The target, a bacterial thiamine-binding protein domain-containing protein: MSVIAELSIFPMDKGVSMSPYVARVVTVIKQSGLAYDFGPMGTTVEGDWDEVMQTVSACYKELEKDCDRIYLTLKVDSRKGRTNGLKGKTDSVAAKLEK

The starting design, an 89-residue minibinder: SEERFRELVEKYRARLLADLEEARGDEEKQIEILRGRAAFHYNNIAINALLSLARIRAINELAREYGFEVIPFQEGEGAPVEVEVRRAN

The predicted pose of the binder on its target:
């Protein structure tokens, strides 16, 4: 089954200084190899359940290293037979951003 | 099981192959893809060993096919695993 998950995660104990922590989470998601889309309301990732949940767990554990309070919300849409739901969208954004 | 492991390896191999082919002609991007994904899975084996070991297997197989060497190293127990990717001799 293909999973698309909407993830929002950030530290609650850093106040206005949370941006470096969010950047570390972005790096974890980029390195996971899953299709993703970074949006203003959160990040969307796509994979099978185990892939998505490993990535979510890795994001949490990254902040757990040095954050005392973490807020995480996860919304999941799971469908049989779906493929490449996010890939075209992610590839288009990545191509436009070119680093 | 062996069957589940092999299925995971083939799935990730196919996905990684597509990404490396899309970056054909951009060796630095291919190296960064391999390095990033290897670093992710070497550091997250404890979360899901079956998944991460299958991804590491696929990464190493494809890296060799593209002429790269994926080298994990760790400065000490408990330190993050670092990954170097370079042209194989």
């Amino acid at each position: 089954m293909s999973v698309i998950a909407e993830l929002s995660i950030f530290p609650m104990d850093k106040g206005v200084s949370m941006s470096p922590y969010v950047a570390r989470v972005v790096t974890v998601i980029k390195q996971s190899g899953l299709a993703y889309d970074f949006g203003p309301m959160g990040t969307t990732v796509e994979g099978d359940w185990d892939e998505v949940m490993q990535t979510v767990s890795a994001c949490y554990k990254e902040l757990e290293k040095d954050c005392d309070r973490i807020y995480l919300t996860l919304k999941v849409d799971s469908r049989k037979g779906r493929t490449n739901g996010l890939k075209g969208k992610t590839d288009s954004v990545a191509a436009k951003l070119e680093k | 099981s062996e069957e589940r492991f092999r299925e995971l390896v083939e799935k990730y191999r196919a996905r990684l192959l597509a990404d490396l082919e899309e970056a054909r002609g951009d060796e630095e991007k291919q190296i960064e893809i391999l390095r990033g994904r290897a670093a992710f899975h070497y550091n997250n084996i404890a979360i899901n060993a079956l998944l991460s070991l299958a991804r590491i297997r696929a990464i190493n197989e494809l890296a060799r096919e593209y002429g790269f060497e994926v080298i994990p190293f760790q400065e000490g127990e408990g330190a993050p695993v670092e990954v170097e990717v370079r042209r194989a001799n």

The target's site is mostly helical, comprising V28, Q31, S32, D50, E51, Q54, T55, S57, A58 and K61, with G33, L34 and D48 in loops. All structures and binding outcomes here are computational estimates, and none has been measured. Each trial changes binder residues in the working design, the best one so far.

## Trial 1

Binder R15 forms a salt bridge with target E51, F40 rests against target V28, Q31, S32, Q54 and A58, and N44 makes a backbone hydrogen bond to target Q54. Should I worry about R15→Q/F40→I/N44→V?

Yes, binding is predicted to worsen greatly. No reliable pose emerges, and the loss cannot be assigned to any one change.

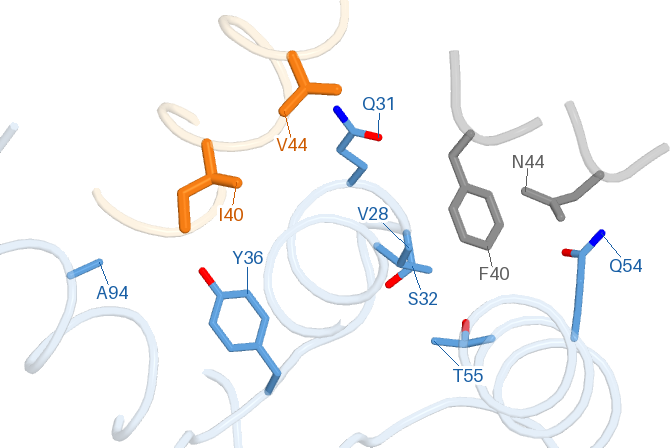
F40→I/N44→V overlaid on the earlier pose near target V28, Q31 and Q54, with old side chains gray, new ones orange and target residues blue. The close-ups each come from a single predicted structure, whose polar contacts are dashed; the discussion ignores those that don't recur across predictions.

## Trial 2

Binder Y12 lies against target E51 and hydrogen-bonds to it, R37 meets target G33, and F40 covers the patch around target V28. What does Y12→H/R37→F/F40→L do to the strength of the complex?

It sharply weakens the modelled complex. The binder's placement becomes uncertain, perhaps because several contacts are disturbed together.

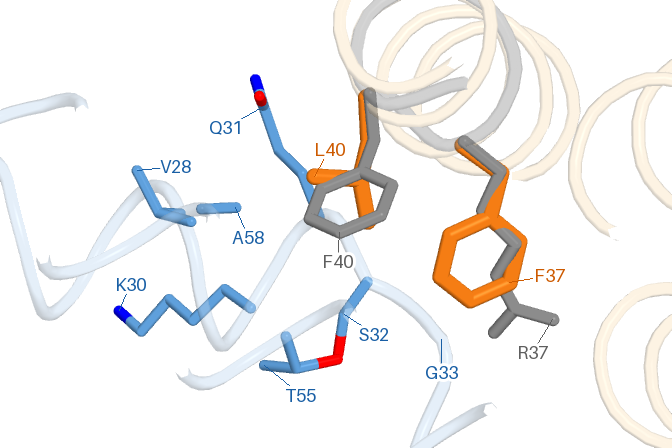
R37→F/F40→L overlaid on the earlier pose near target V28, S32 and G33.

## Trial 3

Binder E10, in helix 1, has no stable target contact. What would you expect E10→A to do to binding, if anything?

It is predicted to strengthen it, and A10 joins the working design. Alanine makes no stable contact either, so contacts do not explain the gain, though its preference for helices might help.

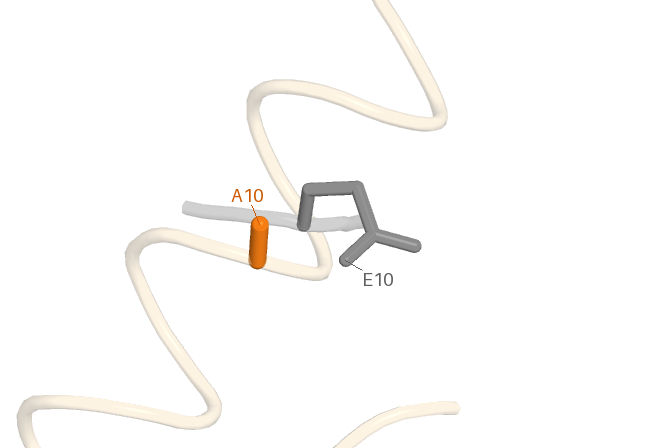
E10→A, with no target residue close enough to draw.

## Trial 4

Binder F40, in helix 2, now touches target T55 as well as V28, Q31, S32, Q54 and A58. Is F40→S a concern for binding?

Yes, predicted binding falls steeply, leaving no dependable pose. Small, polar serine probably cannot replace a ring that spans so much helical surface.

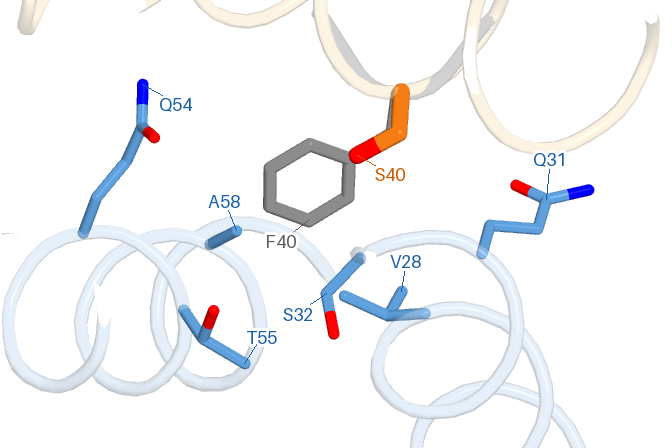
F40→S overlaid on the earlier pose near target V28, T55 and A58.

## Trial 5

Binder E2 has no lasting target contact, I47 sits against target Q54, S57, A58 and K61, and R55 forms a salt bridge with target E51. What does E2→R/I47→T/R55→N do to the complex?

It greatly strengthens it in the prediction, and all three changes carry forward. T47 stays against target Q54 and hydrogen-bonds to target K61, while binder N44 gains packing against target Q54. Neither R2 nor N55 holds a steady contact. Threonine's hydroxyl may suit this polar edge of the site, but no trial isolates its contribution.

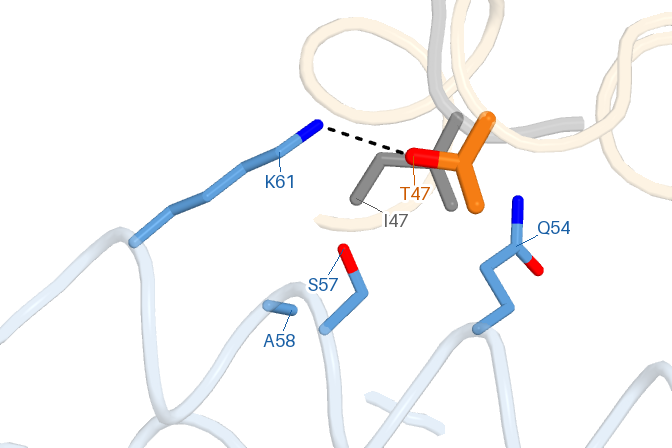
I47→T beside target Q54, S57, A58 and K61.

## Trial 6

Binder L51, in helix 3, leans on target D50 and E51. How would you expect L51→K to affect binding?

It is expected to weaken it severely, and the binder cannot be placed with confidence. Lysine looks like a natural partner for these acidic residues, but leucine's nonpolar packing apparently matters more here than opposite charge.

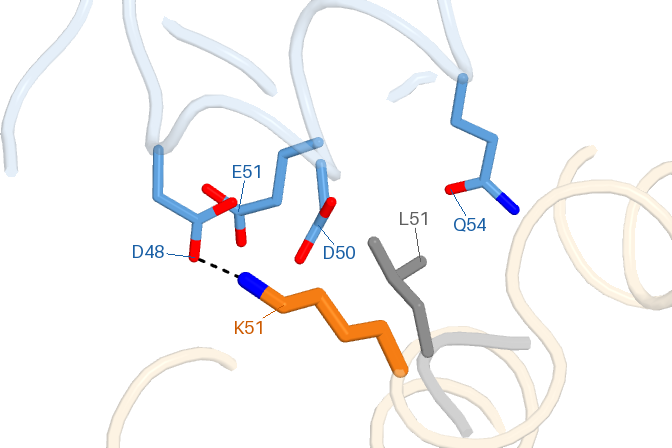
L51→K beside target D48, D50, E51 and Q54.

## Trial 7

Binder N44, in helix 2, lies against target Q54 and shares a backbone hydrogen bond with it. Should N44→S worry me?

Yes, computed binding is much worse. Serine still touches target Q54, but the hydrogen bond disappears, and binder L51 loses contact with target D50. The shorter side chain may let the binder settle differently.

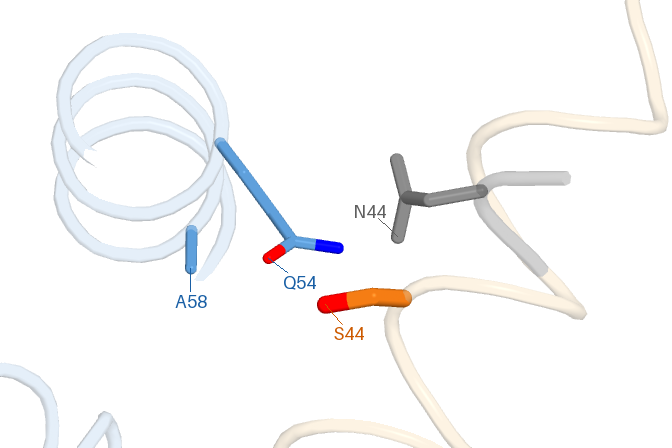
N44→S beside target Q54 and A58.

## Trial 8

Binder Y12 hydrogen-bonds to target E51, R37 rests on target G33, and F40 spans the patch around target V28 and A58. What does Y12→R/R37→N/F40→Q do to the strength of the complex?

Its predicted strength drops sharply, with no trustworthy pose. Replacing both aromatic rings plausibly costs packing, though the three effects cannot be separated.

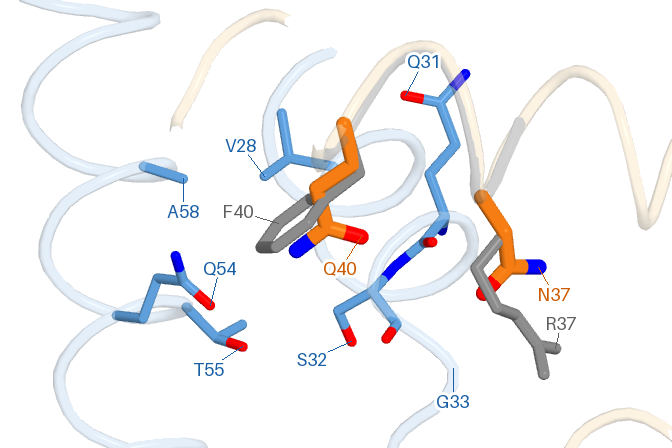
R37→N/F40→Q overlaid on the earlier pose near target V28, G33 and A58.

## Trial 9

Binder K11 forms salt bridges with target D48 and E51, F40 covers the target's V28 patch, and H41 grazes target S32 and Q54. What would you expect from K11→M/F40→P/H41→F?

Much weaker binding is predicted, and the pose is unresolved. Methionine lacks lysine's charge and proline tends to disrupt helices, so either could contribute.

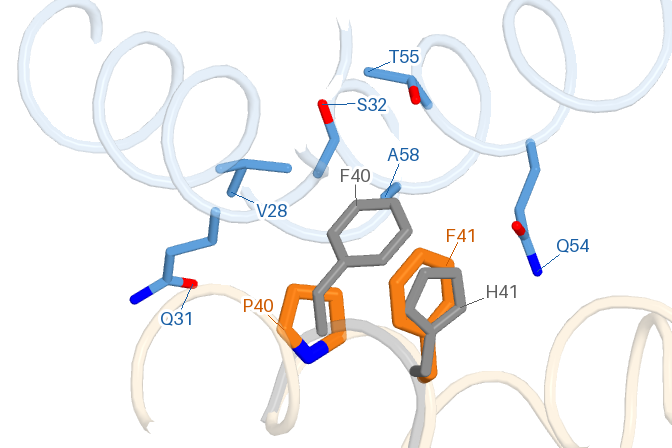
F40→P/H41→F overlaid on the earlier pose near target V28, S32 and Q54.

## Trial 10

Binder E82, in strand 2, makes no consistent target contact. Need I worry about E82→K?

No, predicted binding stays about the same, and the working design keeps E82. Lysine finds no steady partner either, which probably explains why reversing the charge matters little.

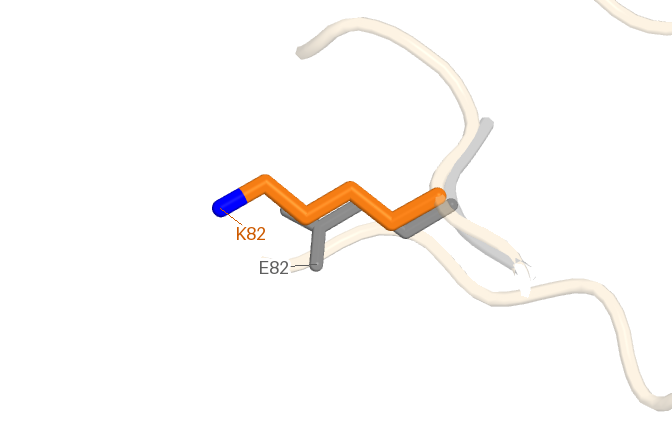
E82→K, with no target residue near enough to show.

## Trial 11

Binder K11, in helix 1, pairs its positive charge with target D48 and E51. What does K11→V do to the complex?

It weakens the modelled complex. Valine has no stable target contact, and binder Y12 also loses its hydrogen bond to target E51. Lysine's reach and charge likely help hold this helix against the acidic patch.

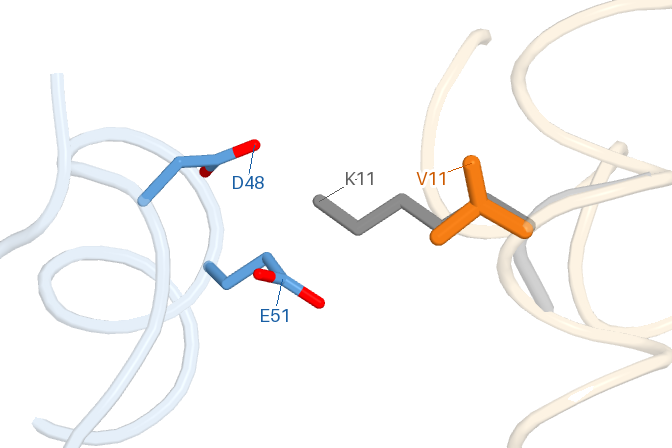
K11→V near target D48 and E51.

## Trial 12

Binder R4 brushes target D50, K11 bridges target D48 and E51, and T47 touches target Q54 while hydrogen-bonding to target K61. What effect, if any, would you expect from R4→S/K11→Q/T47→V?

Binding is expected to weaken greatly, and no clear pose remains. Losing two positive charges near acidic residues may hurt, as may losing threonine's hydroxyl.

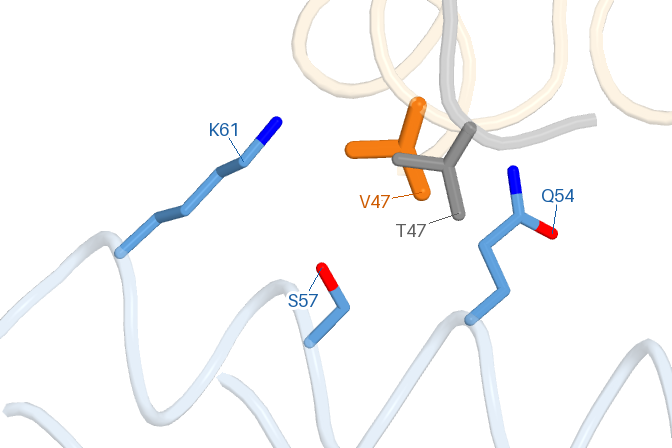
T47→V beside target Q54, S57 and K61.

## Trial 13

Binder G36, in helix 2, only just reaches target Q31. Should I be concerned about G36→S?

Yes, binding is predicted to become far worse. Serine presses against target Q31, while binder F40 loses contact with target T55. Even a small side chain here may prevent a close approach, so an added contact need not be a gain.

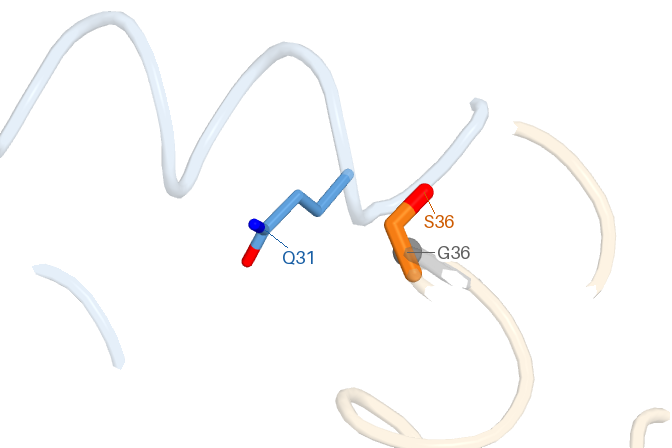
G36→S beside target Q31.

## Trial 14

Binder G36 skims target Q31, F40 lies across the target's V28 patch, and loop residue N48 lightly touches target D50 and Q54. What does G36→L/F40→Y/N48→R do to binding strength?

It lowers the computed strength drastically, leaving the placement uncertain. All three replacements are larger, so crowding is a plausible cause.

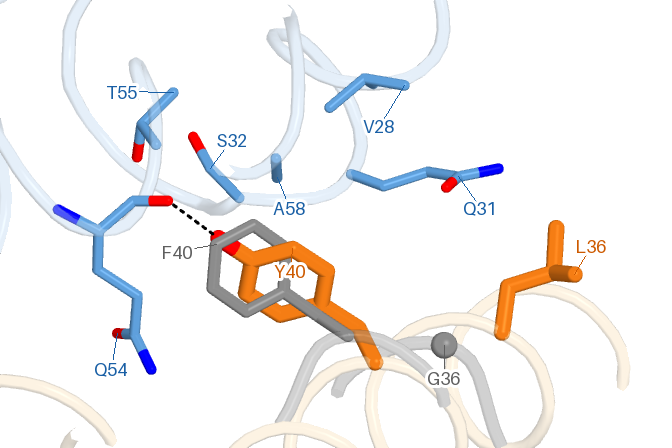
G36→L/F40→Y near target V28, Q31, S32 and T55.

## Trial 15

Binder R37 contacts target G33, F40 sits over target V28 and its neighbors, and N44 hydrogen-bonds to target Q54. How would you expect R37→Y/F40→Y/N44→V to affect binding?

A large loss is predicted, without a convincing pose. Tyrosine's hydroxyl may fit poorly at position 40, but both trials containing it also alter a position already shown to be sensitive.

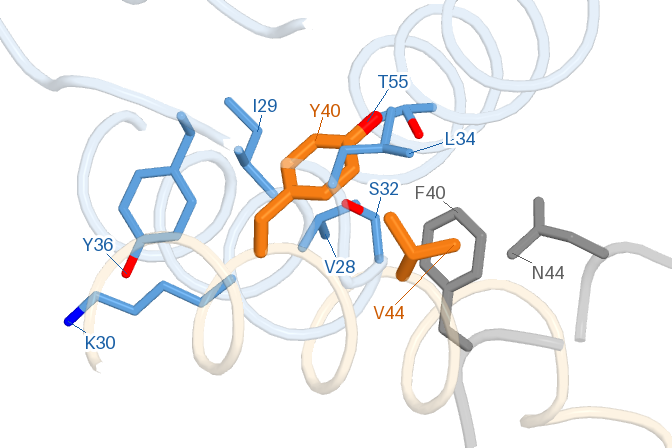
F40→Y/N44→V overlaid on the earlier pose near target V28, S32, L34 and T55.

## Trial 16

Binder Y12 and T47 hydrogen-bond to target E51 and K61 respectively, and binder L51 rests against target D50 and E51. Is Y12→K/T47→H/L51→R anything to worry about?

Yes, modelled binding is far weaker, and no pose is well supported. Arginine may share lysine's poor fit at position 51, although the other changes could also be responsible.

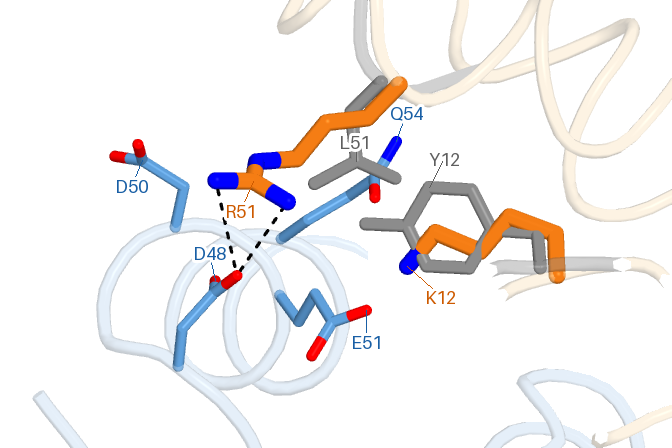
Y12→K/L51→R near target D48, D50, E51 and Q54.

## What this target wants

The best design carries E10→A from trial 3 and E2→R/I47→T/R55→N from trial 5. It has a confidently modelled interface and is predicted to bind far better than the start.

Its sequence: SRERFRELVAKYRARLLADLEEARGDEEKQIEILRGRAAFHYNNIATNALLSLANIRAINELAREYGFEVIPFQEGEGAPVEVEVRRAN

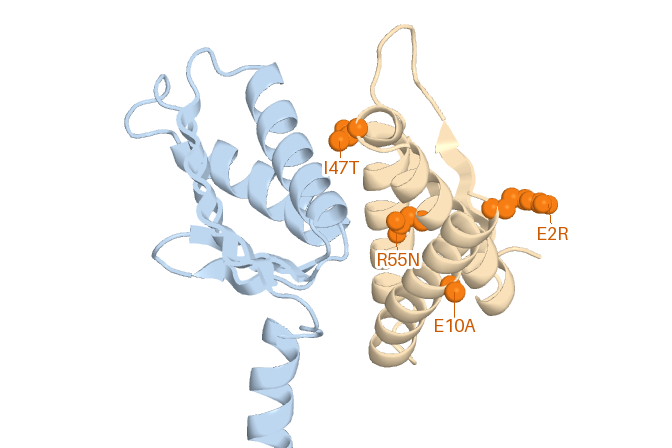
The whole final complex, with the target pale blue, the binder pale orange and side chains that differ from the start as orange spheres.

On binder helix 2, the predictions favor phenylalanine at 40 to cover the target's V28 patch, glycine at 36 to leave room beside target Q31, and asparagine at 44 to hydrogen-bond with target Q54. At the target's acidic patch of D48, D50 and E51, they favor a long, positive side chain at binder position 11 but nonpolar leucine at 51. Single changes support each of these choices.

The favored design also has binder Y12 and R15 engaging target E51, R37 against target G33, S52 hydrogen-bonded to target Q54, and T47 hydrogen-bonded to target K61, though none of these is tested alone.

The predictions argue against replacing the binder's F40 ring with a small polar group, adding bulk at 36, shortening N44, removing the charge at 11, or putting a positive charge at 51 merely because the target nearby is acidic.